User: The target is an RpiB/LacA/LacB family sugar-phosphate isomerase.

Target sequence: MIYLASDHAGFNLKEIAKQFLDFLEVNYTDLGTDGDEPVDYPDYAKKLVKKMNPKKDKGILFCGTGGGMCVMANRYKGIRAIVGNNEHEVILGRAHNDVNVLCLGGRLTGEKDAKKMIKIFLDTQFLGDNKYKRRIKKLDLK

Starting nanobody, numbered sequentially: QVQLQESGGGLVQAGGSLRLSCAASGSVVGLVQMGWYRQAPGKQREFVAISTLAHNFLAGSVKGRFTISRDNAKNTVYLQMNSLEPEDTAVYYCNVSLLMRDYWGQGTQVTVSA

Expert: Nothing here is measured; every structure and every effect on binding is a model's prediction.

User: The binder's Gln33, in CDR1, lies against target Thr124 and Gln125, hydrogen-bonding to the latter's backbone. I'm tempted to drop lysine in place of Gln33 from the panel. Would I miss a better binder?

Expert: No, drop it; predicted binding declines sharply, so the starting design remains the reference. The mutant cannot be placed reliably on the target. Possibly a longer, charged side chain cannot reproduce the amide's hydrogen bond.

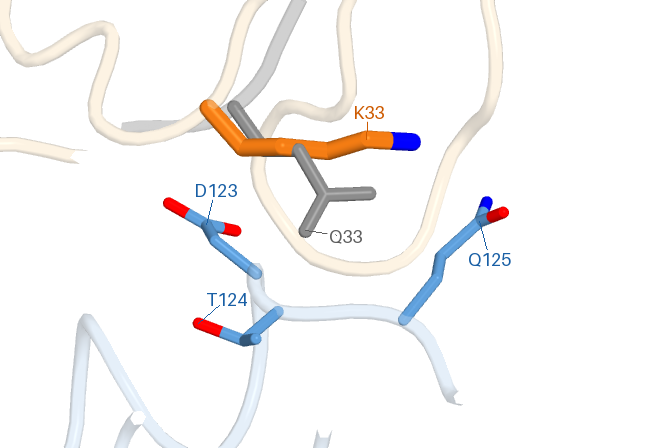
Lysine in place of Gln33 near target Thr124 and Gln125, with the old side chain gray, the new orange and the target blue. Here and below, any dashes link polar atoms that lie close in one sampled model; the text goes by what most predictions agree on, which may be fewer bonds.

User: Phe57 in CDR2 covers target Ile91, Leu92, Ala95, His96 and Leu127, while Leu98 in CDR3 grazes Lys119 and Asp123. Does lysine in place of Phe57, with tryptophan in place of Leu98, give the target a stronger partner?

Expert: No, a weaker one is predicted. Lys57 forms a salt bridge with target Asp129 but keeps only Leu127 from that patch, and Trp98 meets Lys119. Lost hydrophobic cover may matter, though neither substitution is isolated.

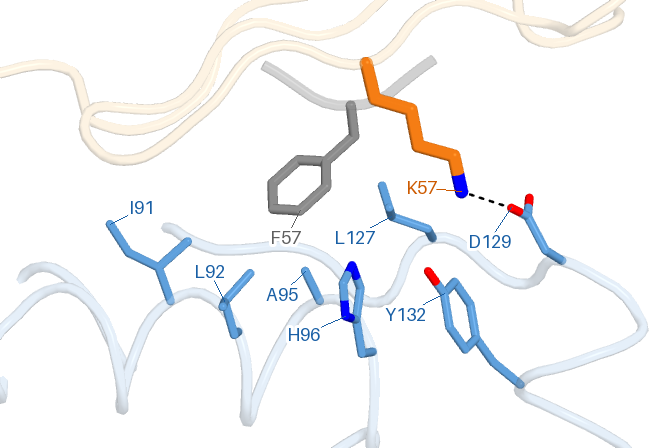
Lysine in place of Phe57, near target Ile91, Leu92, Leu127 and Asp129.

User: Ser97 in CDR3 hydrogen-bonds to target Asp123's backbone and touches Gln125. Does phenylalanine in place of Ser97 leave the target bound more firmly?

Expert: No, about as firmly, by prediction. The ring rests on target Asp123, Thr124 and Gln125, perhaps offsetting the lost hydrogen bond.

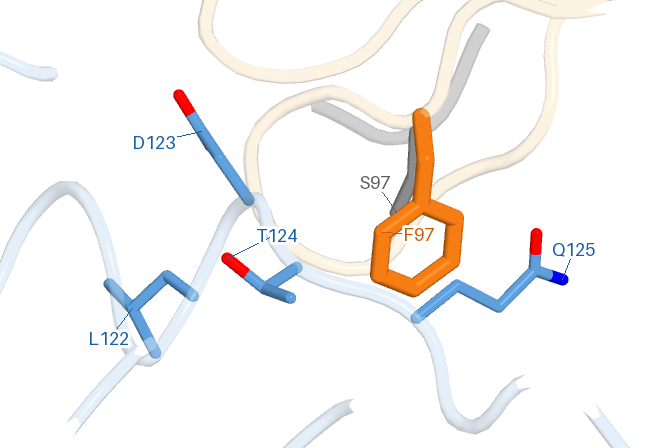
Phenylalanine in place of Ser97, beside target Asp123, Thr124 and Gln125.

User: Leu99 in CDR3 contacts target Leu24, Val26 and Lys119, and its backbone bonds to Asp123. Which direction does affinity move with isoleucine in place of Leu99?

Expert: Downward, in the model. The backbone bond survives, but contact with target Leu24 goes. Branching nearer the backbone probably fits this spot less well.

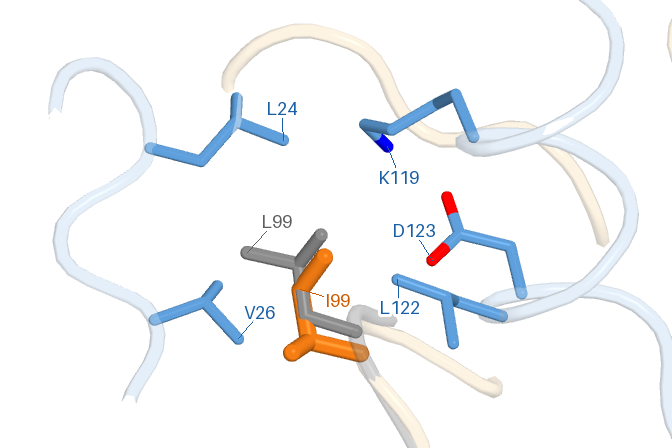
Isoleucine in place of Leu99, near target Leu24, Val26 and Lys119.

User: Will isoleucine in place of Leu98, which only brushes target Lys119 and Asp123, let the binder engage more strongly?

Expert: No, the expected strength is about the same. Ile98 merely skims target Leu122 and Asp123, suggesting a peripheral position.

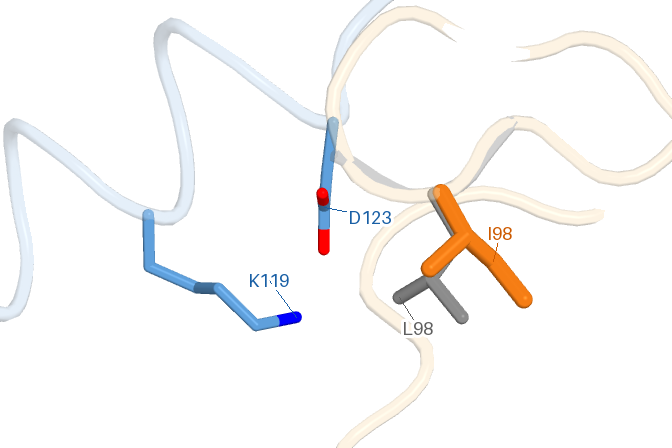
Isoleucine in place of Leu98, near target Lys119 and Asp123.

User: Val29 in CDR1 hardly reaches target Lys119. Is binding lost with isoleucine in place of Val29?

Expert: No, predicted binding is preserved. Isoleucine is just as marginal, so its extra carbon apparently finds nothing to grip.

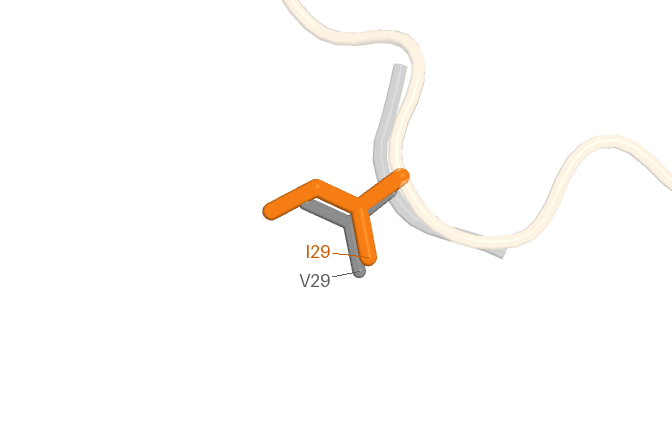
Isoleucine in place of Val29, with no target residue close enough to draw.

User: Back to Ser97, which touches target Gln125 and bonds to Asp123's backbone. Would dropping threonine in place of Ser97 mean missing a better binder?

Expert: No, it is predicted to bind about the same. Threonine leans on target Asp123 and hydrogen-bonds to Gln125 instead, seemingly an even trade.

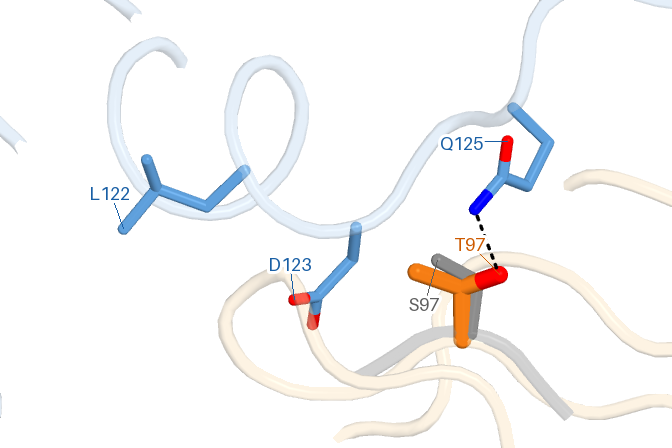
Threonine in place of Ser97, beside target Asp123 and Gln125.

User: Ser97 bonds to target Asp123, and its CDR3 neighbor Asp102 to Gln125. Could you check whether glycine in place of Ser97, with glutamate in place of Asp102, makes a stronger partner?

Expert: Yes, a stronger one is predicted, and it becomes the reference. Gly97 makes little contact, and Glu102 lies against target Gln125. Both hydrogen bonds vanish, as does one from binder Tyr37 to Gln125. The contacts don't explain the gain, and neither substitution can be credited alone.

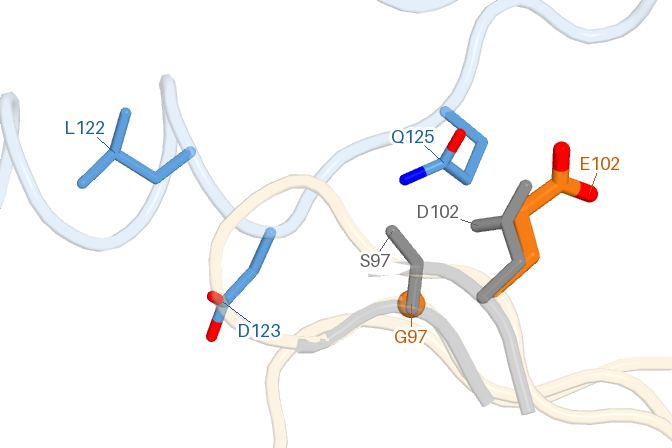
Glycine in place of Ser97 and glutamate in place of Asp102, near target Asp123 and Gln125.

User: Met100 in CDR3 nestles against target Ile2, Lys58 and Leu122, with a backbone-to-backbone hydrogen bond to Leu122. I'm curious whether isoleucine in place of Met100 holds the target more firmly.

Expert: No, less firmly, the model says. Only the contact with target Lys58 disappears, suggesting that methionine's longer, flexible chain fills this site better.

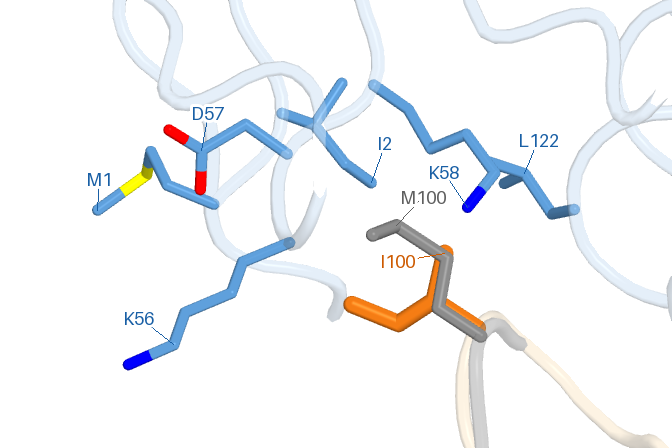
Isoleucine in place of Met100, near target Ile2, Lys58 and Leu122.

User: Ile50 in CDR2 rests on target Leu127. Which way does affinity move with valine in place of Ile50?

Expert: Upward, by prediction, so the reference now includes Val50. It touches the same target leucine, and the contacts don't reveal why the smaller side chain helps.

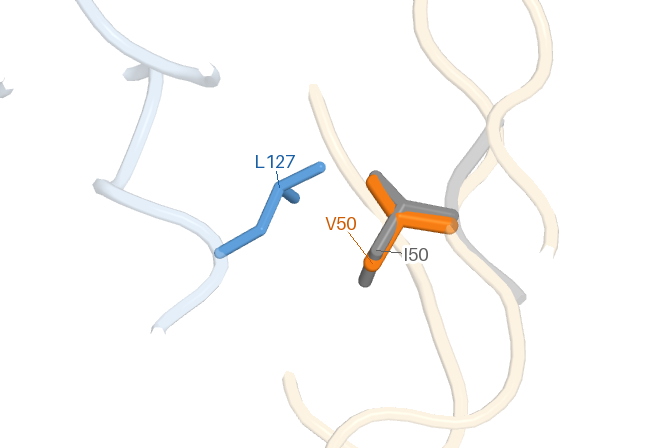
Valine in place of Ile50, against target Leu127.

User: Thr52 in CDR2 touches target Ile91. Will valine in place of Thr52 let the binder engage more strongly?

Expert: Yes, more strongly in the model, and Val52 joins the reference. It contacts target Ile91 and Thr124, while binder Leu53 now reaches Ile120 and binder His55 reaches His88. Exchanging a hydroxyl for a methyl probably suits this largely nonpolar surface.

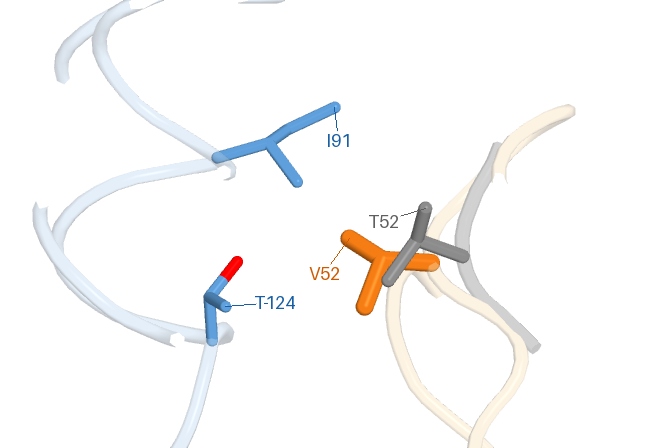
Valine in place of Thr52, beside target Ile91 and Thr124.

User: In this reference, Leu99 contacts target Val26 and Lys119 and keeps its backbone bond to Asp123. Is binding lost with tryptophan in place of Leu99?

Expert: Yes, predicted binding declines. Tryptophan keeps those interactions and adds target Leu24 and Leu122, so the contacts don't account for it. The bulky ring may fit awkwardly.

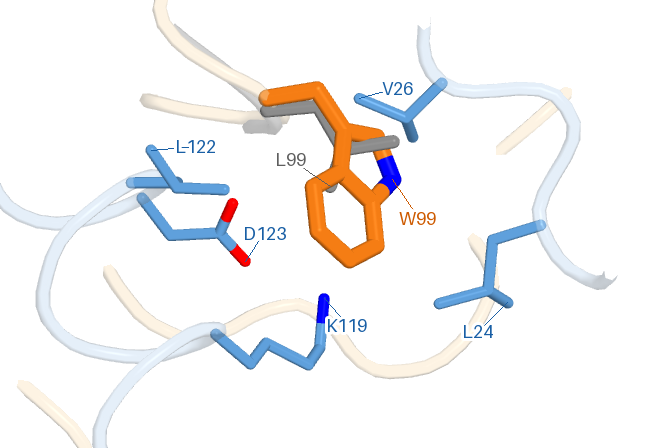
Tryptophan in place of Leu99, near target Leu24, Val26, Lys119 and Leu122.

User: Leu53 in CDR2 touches target Ile120, and Phe57 covers the patch around Leu92. I'm tempted to drop the mutant with isoleucine in place of Leu53 and proline in place of Phe57. Would I miss a better binder?

Expert: No, drop it; computed binding falls. Ile53 adds target Ile91, but Pro57 retains only Leu127. Proline may uncover the patch or strain the backbone, though the two substitutions' effects can't be separated.

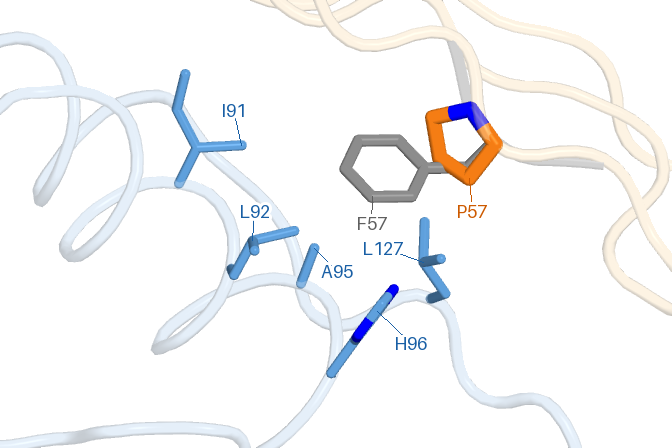
Proline in place of Phe57, near target Ile91, Leu92 and Leu127.

User: Val50 rests on target Leu127, which Phe57 also touches at the edge of its patch. Does tyrosine in place of Val50, with valine in place of Phe57, give a stronger partner?

Expert: No, a roughly equivalent one is predicted. Val57 only grazes target Ile91 and Leu92, while Tyr50 spans Thr124, Gln125 and Leu127 and bonds to Gln125's backbone. Gains and losses may cancel.

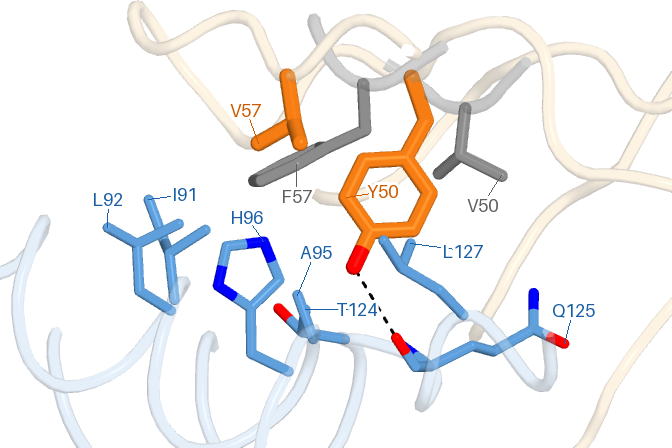
Tyrosine in place of Val50 and valine in place of Phe57, near target Ile91, Leu92, Gln125 and Leu127.

User: Does leucine in place of Phe57 alone, altering that cover over target Ile91, Leu92, Ala95, His96 and Leu127, bind the target more firmly?

Expert: No, about as firmly, by prediction. Leucine keeps only target Leu92, so the ring's broad coverage seems dispensable when a nonpolar side chain still reaches that residue.

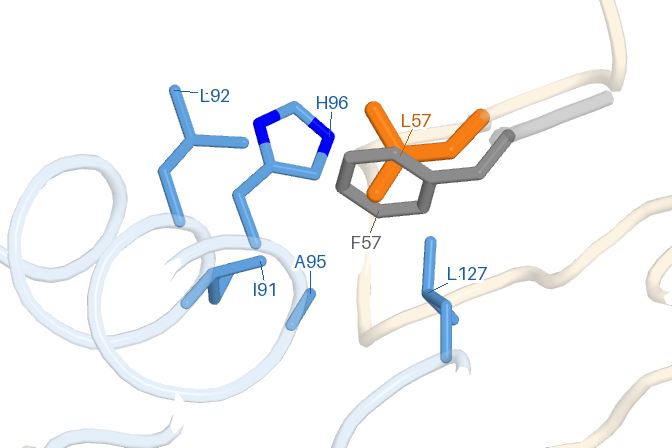
Leucine in place of Phe57, near target Ile91, Leu92 and Leu127.

User: Where does affinity go with alanine in place of Leu99, the residue lying against target Val26 and Lys119?

Expert: Downward, in the model. Only the backbone bond to target Asp123 remains at this position; a methyl is presumably too short to replace leucine's hydrophobic contact.

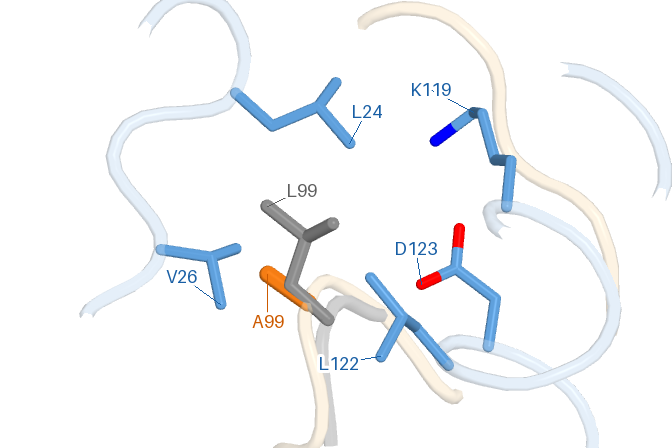
Alanine in place of Leu99, near target Val26, Lys119 and Asp123.

User: Arg101 in CDR3 just brushes target Gln125. Will asparagine in place of Arg101 strengthen engagement?

Expert: No, predicted strength is about unchanged. Asparagine is equally marginal, so the charge appears to contribute little.

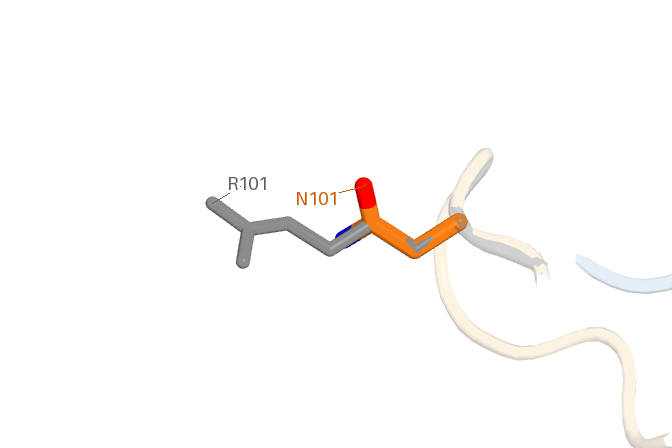
Asparagine in place of Arg101, with no target residue close enough to draw.

User: Is binding lost with glutamine in place of Leu99, given leucine's contacts with target Val26 and Lys119?

Expert: Yes, predicted binding declines. Glutamine touches target Leu24 and Val26 and keeps the backbone bond, but loses Lys119. A polar amide probably suits these oily neighbors poorly. With isoleucine, tryptophan and alanine also falling short, both shape and hydrophobicity seem to count.

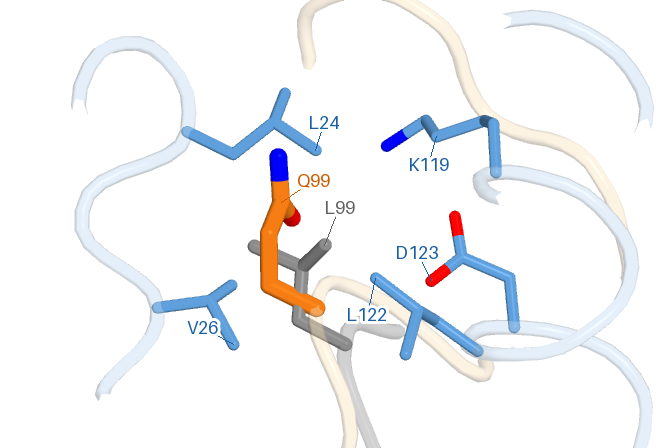
Glutamine in place of Leu99, near target Leu24, Val26 and Lys119.

User: Which design is best overall?

Expert: The one carrying Val50, Val52, Gly97 and Glu102, predicted to bind far better than the start.

Its sequence: QVQLQESGGGLVQAGGSLRLSCAASGSVVGLVQMGWYRQAPGKQREFVAVSVLAHNFLAGSVKGRFTISRDNAKNTVYLQMNSLEPEDTAVYYCNVGLLMREYWGQGTQVTVSA

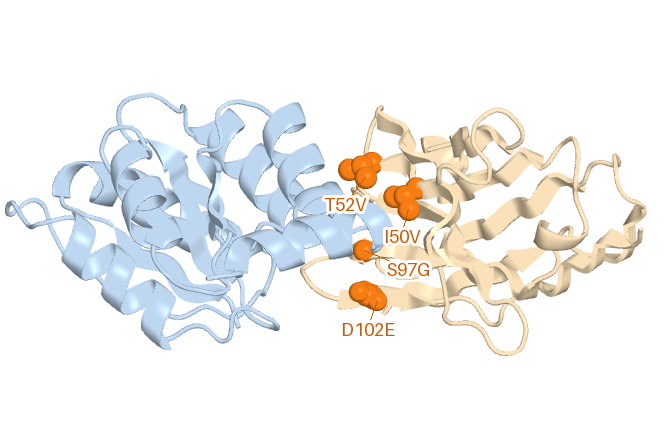
The final complex, with the target pale blue, the binder pale orange and the substituted side chains as orange spheres.

User: What does this target want from a binder?

Expert: The predictions favor hydrophobic side chains of the right shape, alongside hydrogen bonds involving the backbone. In CDR3, they favor leucine at 99 against target Val26 and Lys119, and long, flexible methionine at 100 against Ile2, Lys58 and Leu122, with these two binder residues' backbones bonded to Asp123 and Leu122. Glycine at 97 and glutamate at 102 are favored as a pair.

In CDR1, they favor keeping Gln33 bonded to target Gln125's backbone. In CDR2, they favor small, nonpolar valines at 50 and 52, facing target Leu127, Ile91 and Thr124, and phenylalanine or leucine at 57 over Leu92. Binder positions 29, 98 and 101 look peripheral.

They disfavor lysine at 33, isoleucine at 100 and every tested replacement of Leu99. Lysine and proline at 57 are suspect too, though each appears only with another substitution. Extra contacts alone do not ensure better predicted binding.